# Substitutions in a nanobody against a CesT family chaperone

The target is a CesT family type III secretion system chaperone from an unclassified Shewanella.

Target sequence: MITTWLAQLGIASLNSAEDVFNITVDQGPNILFEKELGDWLMAARIGPCPRDLSQGKWLVMLQINGPFSPMAPFHITVDTAGDILLWSRISESEISLELLNLRYQALLEYYTYLDNFLYKEESTEAQVTPRTMTGSFNFV

Starting nanobody binder, numbered sequentially: EVQLVESGGGLVQAGGSLGLSCSASGLTFSEFSMGWYRQAPGKQREFVARIFLSGNTVYADTVKGRFTISRDNAKNTVYLQMNSLKPEDTAVYYCSSITPFVPIYWGQGTLVTVSS

This is the structural model for those sequences.
């Protein structure tokens, strides 16, 4: 299924195993697909956790990660390297080209929202200092 | 107060066409991706179409090629053009507005009935 979907996107289907796929989106995230226990994990690294992220922004991050979040079924976490990850599970029994298309476009959009929120929107924290963009997360 | 109001529903014969619209108020429309869902009697609500901020669209397989989602940010309105309608397209159609930072907003729905 993943290989067929990648072909529809015009992406080469080379991978290190049938259970792992890495794709790079031009001017976007690197996306990992990894199969675990009958599910696919779909994940992207947003970037390193900012050192000076305000308490208010942390509260928003927790709120959008809740069980009734409009971002569901996507979640966010911080890995052991301190990188922020955006991830979702896709059940093997539910996977389809339609679902993959929907999840892919949603991931790209949420990545953009989070990238802007974490690294570009600084008016509430840095009244005179502009914010800088930062790199990617590592998976655990 | 956010309000999403669908309109354009009605009775149409199989093979016909119908255009739905959804007017949004109380939100910054250009910051939301917009979707259409439908619920037939006795069934769960199902995805129909979504238009993302990029302008990219995704359709359910059951409507692809027949339905077109579009939006007009100047009018705070999202549209669903439905062509080649089938009796199985009979449902209440809901629009939704989606961003990570606030709850998903839903309209009250508009009924589309497709007679054979």
């Amino acid at each position: 299924m993943i290989t067929t979907w990648l072909a529809q996107l015009g992406i080469a289907s080379l991978n290190s195993a049938e259970d792992v796929f890495n794709i790079t989106v031009d001017q976007g995230p690197n996306i990992l697909f990894e199969k675990e226990l009958g599910d696919w994990l779909m994940a992207a690294r947003i970037g390193p956790c900012p050192r000076d992220l305000s308490q208010g922004k942390w509260l928003v991050m927790l709120q959008i990660n809740g069980p009734f979040s409009p971002m569901a079924p996507f979640h966010i976490t911080v890995d052991t390297a301190g990188d922020i990850l955006l991830w979702s599970r896709i059940s093997e029994s539910e996977i389809s080209l339609e679902l993959l298309n929907l999840r892919y476009q949603a991931l790209l959009e949420y990545y953009t929202y989070l990238d802007n929120f974490l690294y570009k929107e600084e008016s509430t924290e840095a009244q005179v200092t502009p914010r800088t963009m930062t790199g990617s997360f590592n998976f655990v | 107060e956010v309000q999403l109001v669908e309109s354009g529903g009605g009775l149409v014969q199989a093979g016909g066409s119908l255009g739905l619209s959804c007017s949004a108020s109380g939100l910054t429309f250009s910051e939301f991706s917009m979707g259409w869902y439908r619920q037939a009697p006795g069934k769960q609500r199902e995805f129909v179409a979504r238009i993302f901020l990029s302008g990219n669209t995704v359709y359910a397989d059951t409507v692809k090629g027949r339905f077109t989602i579009s939006r007009d940010n100047a009018k705070n309105t999202v549209y669903l053009q439905m062509n080649s309608l089938k009796p199985e397209d009979t449902a209440v159609y809901y629009c939704s507005s989606i961003t990570p930072f606030v709850p998903i907003y839903w309209g009250q729905g508009t009924l589309v009935t497709v007679s054979s």

Every structure and outcome here is a computed prediction, not a laboratory measurement.

## S54N and T99N

Q: Binder Ser54 in CDR2 grazes target Gln105, and Thr99 in CDR3 rests against target Tyr113. Could S54N with T99N cost the binder some grip?

A: No, the predicted grip tightens, and this mutant becomes the running best. Both asparagines keep the old contacts, which leaves the gain unexplained.

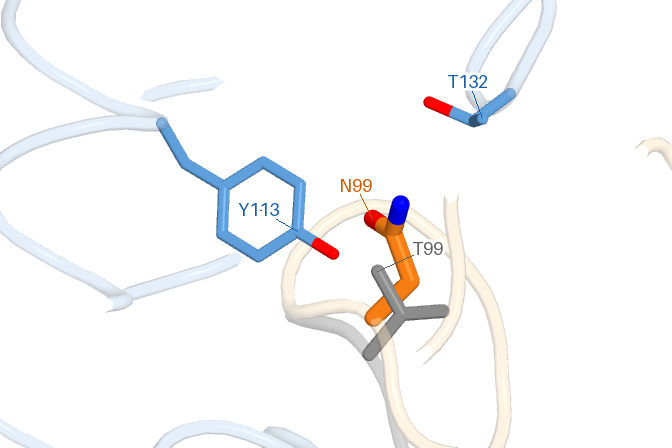
T99N near target Tyr113 and Thr132, with the old side chain gray, the new one orange and target residues blue. Throughout, dashed lines are the polar contacts of just the one model drawn; the text counts only contacts that most of the models share.

## V58I and N99G

Q: Binder Val58 in CDR2 lies against target Asn101, Leu102 and Gln105, and Asn99 against target Tyr113. Do V58I and N99G affect binding at all?

A: Yes, they greatly weaken predicted binding. No reliable pose emerges. Isoleucine may crowd the target helix, or glycine may loosen CDR3.

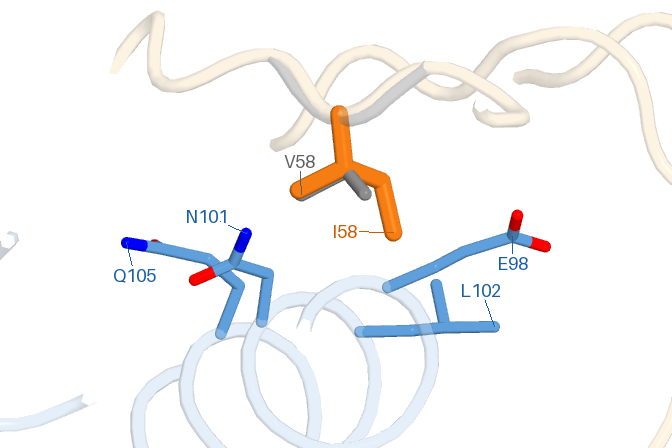
V58I on the earlier pose, near target Asn101, Leu102 and Gln105.

## F52P, I98T and F101Y

Q: Binder Phe52 covers target Leu102, Gln105, Ala106 and Glu109. In CDR3, Ile98 skims target Pro70, Tyr110 and Tyr113, while Phe101 meets target Val60, Ile64, Tyr113 and Phe117. Does the F52P, I98T, F101Y mutant outperform the running best?

A: No, it is predicted to underperform badly and cannot be placed with confidence. Losing a ring at 52 or adding a hydroxyl to a hydrophobic patch could be responsible.

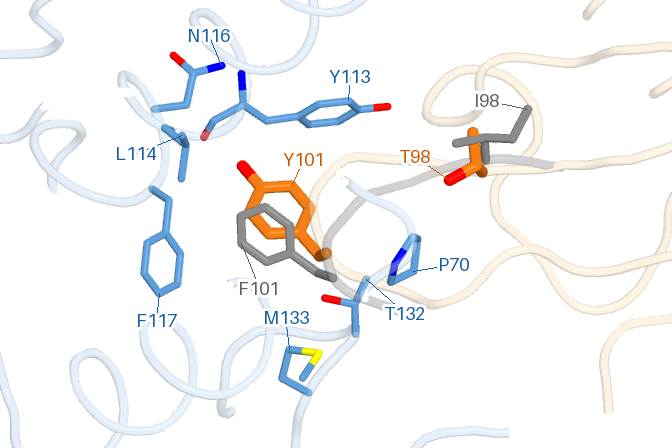
F101Y and I98T on the earlier pose, near target Pro70, Tyr113 and Phe117.

## N56Y and I104V

Q: Binder Asn56 in CDR2 hydrogen-bonds to target Gln105, and Ile104 in CDR3 leans on target Pro70. What do N56Y and I104V do to binding?

A: They severely impair predicted binding. Both residues keep their partners, but Tyr56 lacks the hydrogen bond and the pose shifts. Binder Phe47 leaves target Leu102, and Val58 leaves target Asn101 and Gln105. New polar contacts, including a salt bridge from binder Lys64 to target Glu98, apparently cannot compensate.

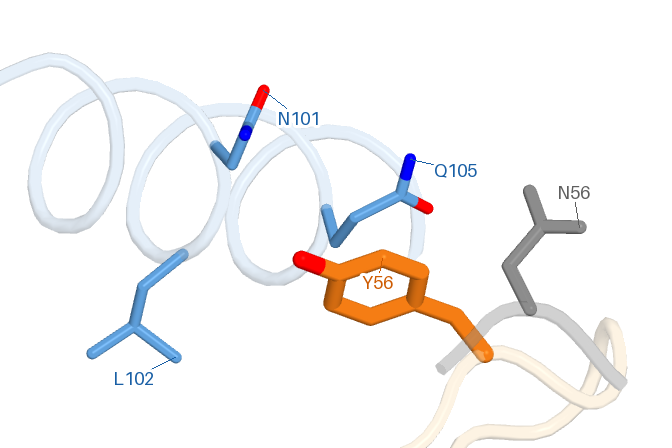
N56Y near target Asn101, Leu102 and Gln105.

## V102Y

Q: Binder Val102 in CDR3 only brushes target Pro70. Could V102Y loosen the grip?

A: No, the modelled grip tightens, and V102Y joins the running best. Tyrosine touches Pro70 just as lightly, so the contacts do not explain why.

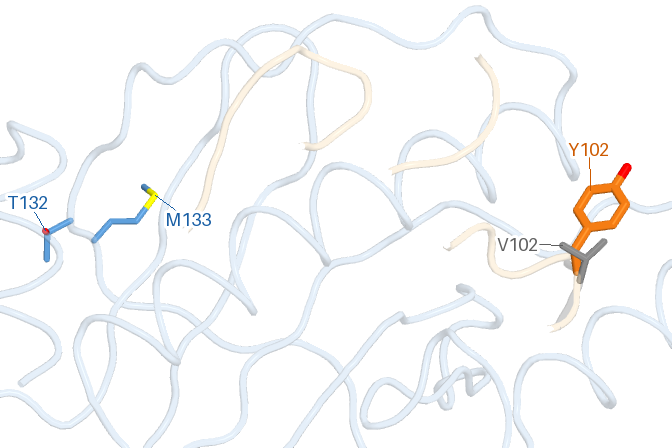
V102Y near target Thr132 and Met133.

## E31Q, L53M and P103Y

Q: Binder Glu31 and Leu53 make backbone hydrogen bonds with target Tyr113 and Glu109, respectively. Leu53 also nestles against both, and binder Pro103 grazes target Pro70. Do E31Q, L53M and P103Y change binding at all?

A: Yes, predicted binding weakens sharply, with no dependable pose. Losing proline's rigidity may unsettle CDR3, though any of the substitutions could contribute.

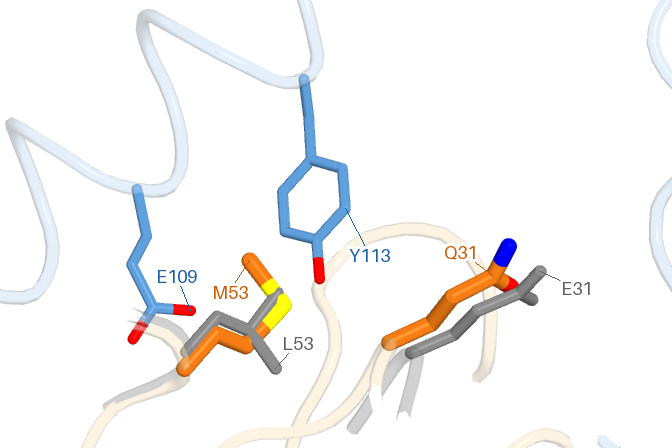
L53M and E31Q near target Glu109 and Tyr113.

## P100I

Q: Binder Pro100 in CDR3 sits against target Met71, Tyr110 and Tyr113. Is it correct that the P100I mutant outperforms the running best?

A: No, it is predicted to fall far short. The pose shifts, Ile100 finds no steady partner, and binder Asn99 loses a hydrogen bond it makes to target Tyr113 in the running best. In this sequence context, proline may hold the loop in position.

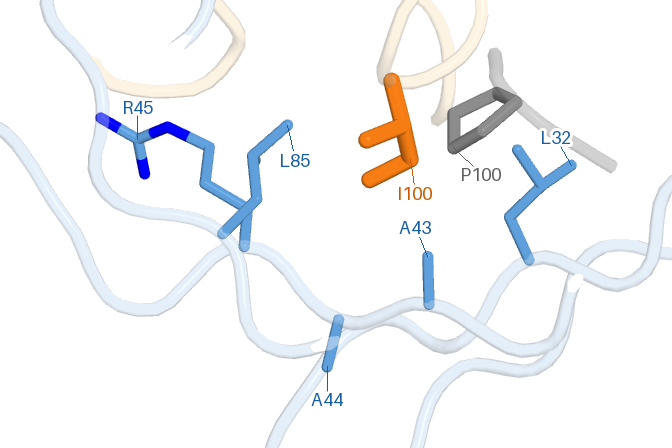
P100I with the old binder laid onto the new pose, near target Leu32, Arg45 and Leu85.

## F32Y

Q: Binder Phe32 in CDR1 just reaches target Tyr113. Can you explain what F32Y does to binding?

A: It leaves predicted binding about the same and is not kept. Tyr32 stays equally peripheral, so its hydroxyl probably has little to do.

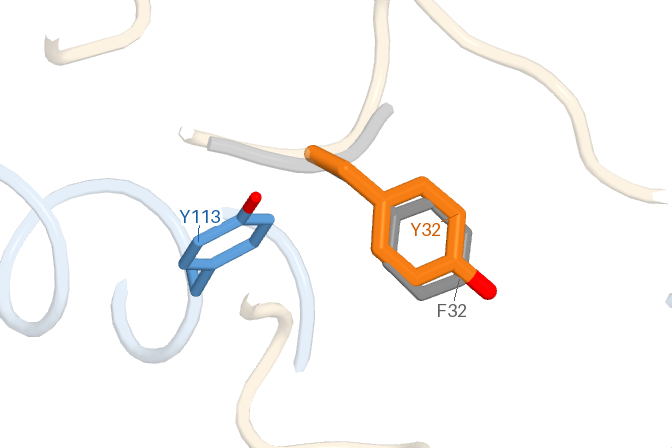
F32Y near target Tyr113.

## R50G, Y102H and I104L

Q: Binder Arg50 in CDR2 forms a salt bridge with target Glu109 and hydrogen-bonds to target Tyr110. Binder Tyr102 brushes target Pro70, where Ile104 also rests. Could R50G, Y102H and I104L cost some grip?

A: Yes, the predicted grip loosens drastically, leaving the pose uncertain. Removing the charge partner of Glu109 is a plausible cause, though R50G is not tested alone.

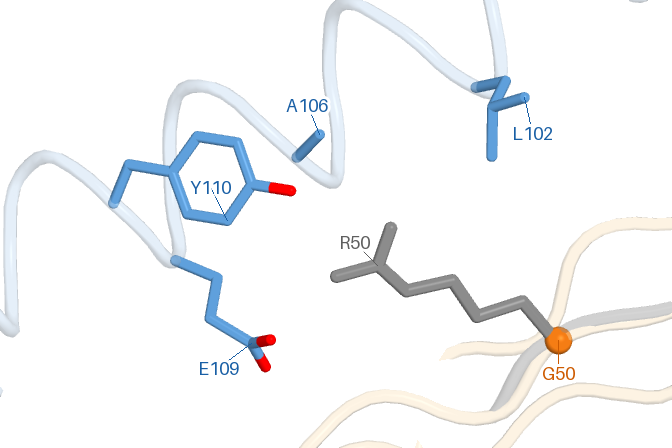
R50G on the earlier pose, near target Glu109 and Tyr110.

## N99F

Q: Binder Asn99 lies against target Tyr113 and hydrogen-bonds to it. Does N99F do anything to binding?

A: Yes, it weakens modelled binding greatly, and no convincing pose remains. Phenylalanine lacks the polar amide and may be too bulky here.

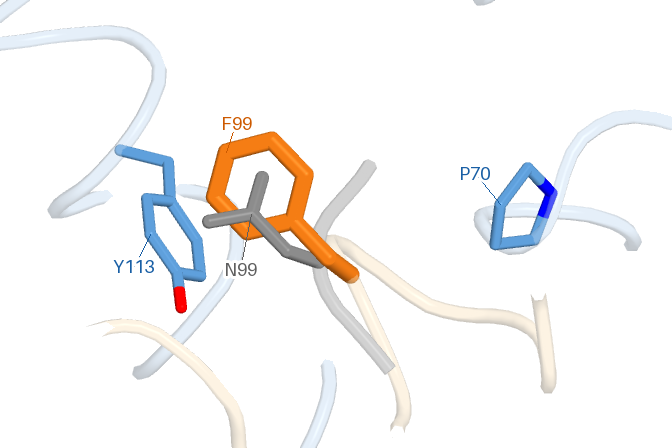
N99F on the earlier pose, near target Pro70 and Tyr113.

## Y59D, P100I and I104T

Q: Binder Tyr59 in CDR2 grazes target Glu98, Pro100 meets target Met71, Tyr110 and Tyr113, and Ile104 rests on target Pro70. Is it correct that the Y59D, P100I, I104T mutant outperforms the running best?

A: Yes, it does in the prediction, and all three substitutions carry forward. Ile100 keeps proline's partners and adds target Leu114. Asp59 and Thr104 touch the old partners only lightly, and binder Asn99 loses its hydrogen bond. Since P100I alone fares poorly, the accompanying substitutions probably let isoleucine settle into this hydrophobic patch.

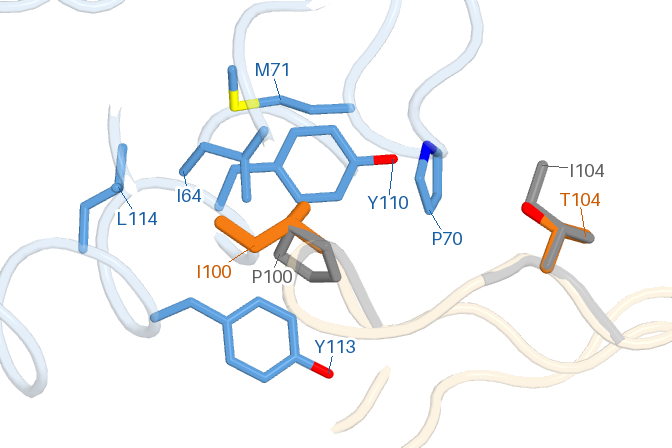
P100I and I104T near target Pro70, Met71, Tyr110, Tyr113 and Leu114.

## N99L

Q: Binder Asn99 still rests against target Tyr113. What does N99L do to binding?

A: It strongly impairs predicted binding, with no trustworthy pose. Leucine is close to asparagine in size, suggesting that polarity or shape matters even without the hydrogen bond.

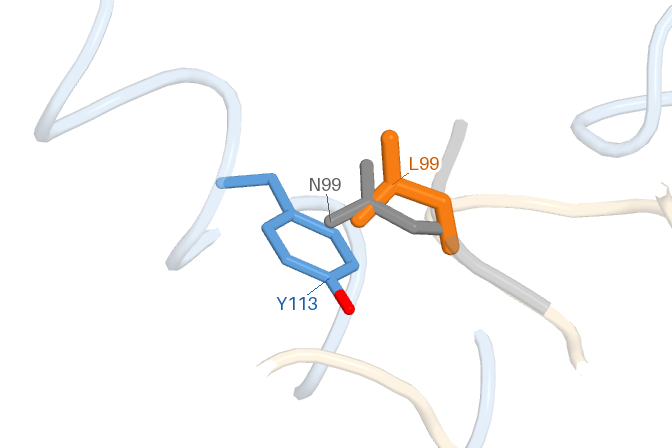
N99L on the earlier pose, near target Tyr113.

## L53F and N99V

Q: Binder Leu53 in CDR2 contacts target Glu109 and Tyr113, and Asn99 also meets that tyrosine. Could L53F and N99V loosen the grip?

A: Yes, the predicted grip is far looser and the placement unresolved. A ring may crowd position 53, or nonpolar valine may suit 99 as poorly as leucine does.

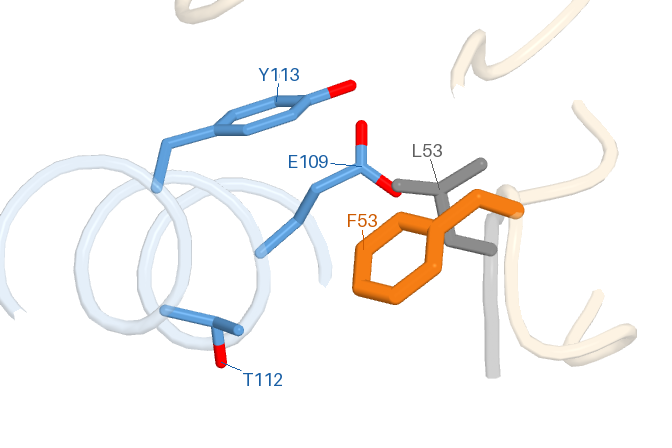
L53F on the earlier pose, near target Glu109, Thr112 and Tyr113.

## N56G and I100Y

Q: Binder Asn56 hydrogen-bonds to target Gln105, and Ile100 sits among target Met71, Tyr110, Tyr113 and Leu114. Do N56G and I100Y alter binding at all?

A: Yes, computed binding is much weaker, without a reliable pose. Glycine removes the amide facing Gln105, and tyrosine may overfill isoleucine's site.

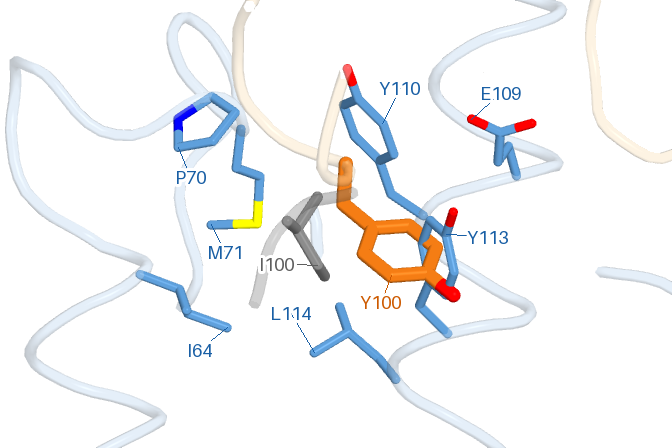
I100Y on the earlier pose, near target Met71, Tyr110, Tyr113 and Leu114.

## T104I

Q: Binder Thr104 skims target Pro70. Is it fair to say that the T104I mutant outperforms the running best?

A: No, it is predicted to do far worse, with no settled placement. Ile104 is tolerated alongside Pro100 but fares badly in both mutants that pair it with Ile100, suggesting that these binder positions jointly shape CDR3.

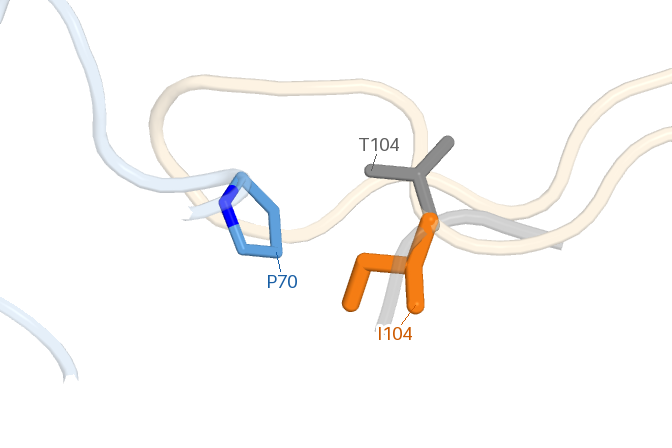
T104I on the earlier pose, near target Pro70.

## F52Y, D59E and N99K

Q: Binder Phe52 covers target Leu102, Gln105, Ala106 and Glu109, Asp59 grazes target Glu98, and Asn99 meets target Tyr113. What do F52Y, D59E and N99K do to binding?

A: They heavily impair predicted binding, and the pose is uncertain. A buried hydroxyl at 52 or a long, charged side chain at 99 might be responsible.

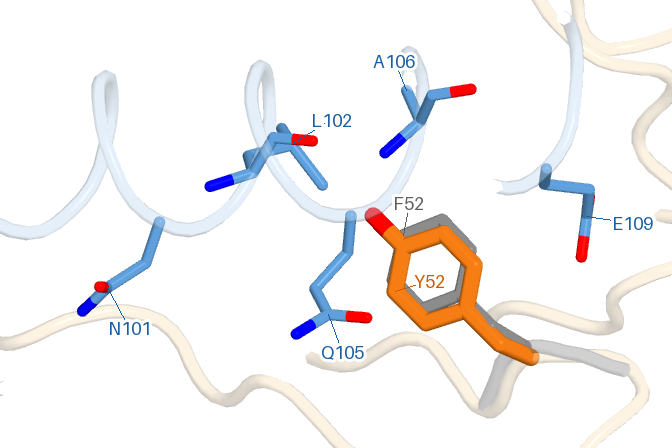
F52Y on the earlier pose, near target Leu102, Gln105, Ala106 and Glu109.

## L53F and N99T

Q: Binder Leu53 lies against target Glu109 and Tyr113, and Asn99 against that same tyrosine. Could L53F and N99T cost the binder some grip?

A: Yes, the modelled grip loosens greatly, and no clear pose emerges. The starting design tolerates Thr99, which casts suspicion on Phe53, although the surrounding sequence has since changed.

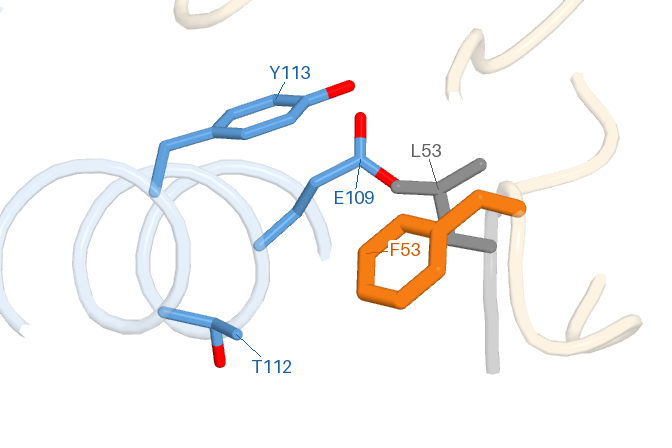
L53F on the earlier pose, beside target Glu109, Thr112 and Tyr113.

## What this target wants from a binder

The overall best carries S54N, Y59D, T99N, P100I, V102Y and I104T. It has a confidently modelled interface and is predicted to bind far better than the start.

Final sequence: EVQLVESGGGLVQAGGSLGLSCSASGLTFSEFSMGWYRQAPGKQREFVARIFLNGNTVDADTVKGRFTISRDNAKNTVYLQMNSLKPEDTAVYYCSSINIFYPTYWGQGTLVTVSS

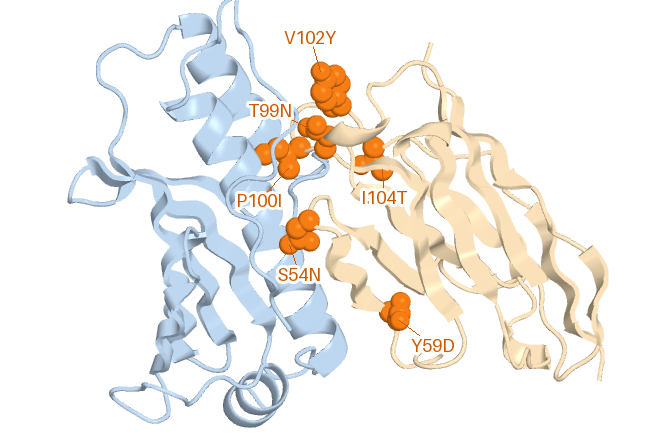
The final complex, with the target pale blue, the binder pale orange and substituted side chains as orange spheres.

Along the target helix bearing Leu102, Gln105 and Glu109, the predictions favor keeping the binder's positive Arg50, hydrogen-bonding Ser33 and Asn56, and hydrophobic Phe47, Phe52, Leu53 and Val58. This rests on contacts and combined substitutions, since none of these residues is changed alone.

Around target Tyr113, they favor a CDR3 with small, polar Asn99, hydrophobic Ile100 supported by Thr104, and aromatic Phe101 reaching target Val60, Ile64 and Phe117. Binder Tyr102 also helps, for unclear reasons.

They disfavor leucine or phenylalanine at binder position 99, isoleucine at both 100 and 104, and combinations that put a ring at 53 or remove Arg50 or Asn56.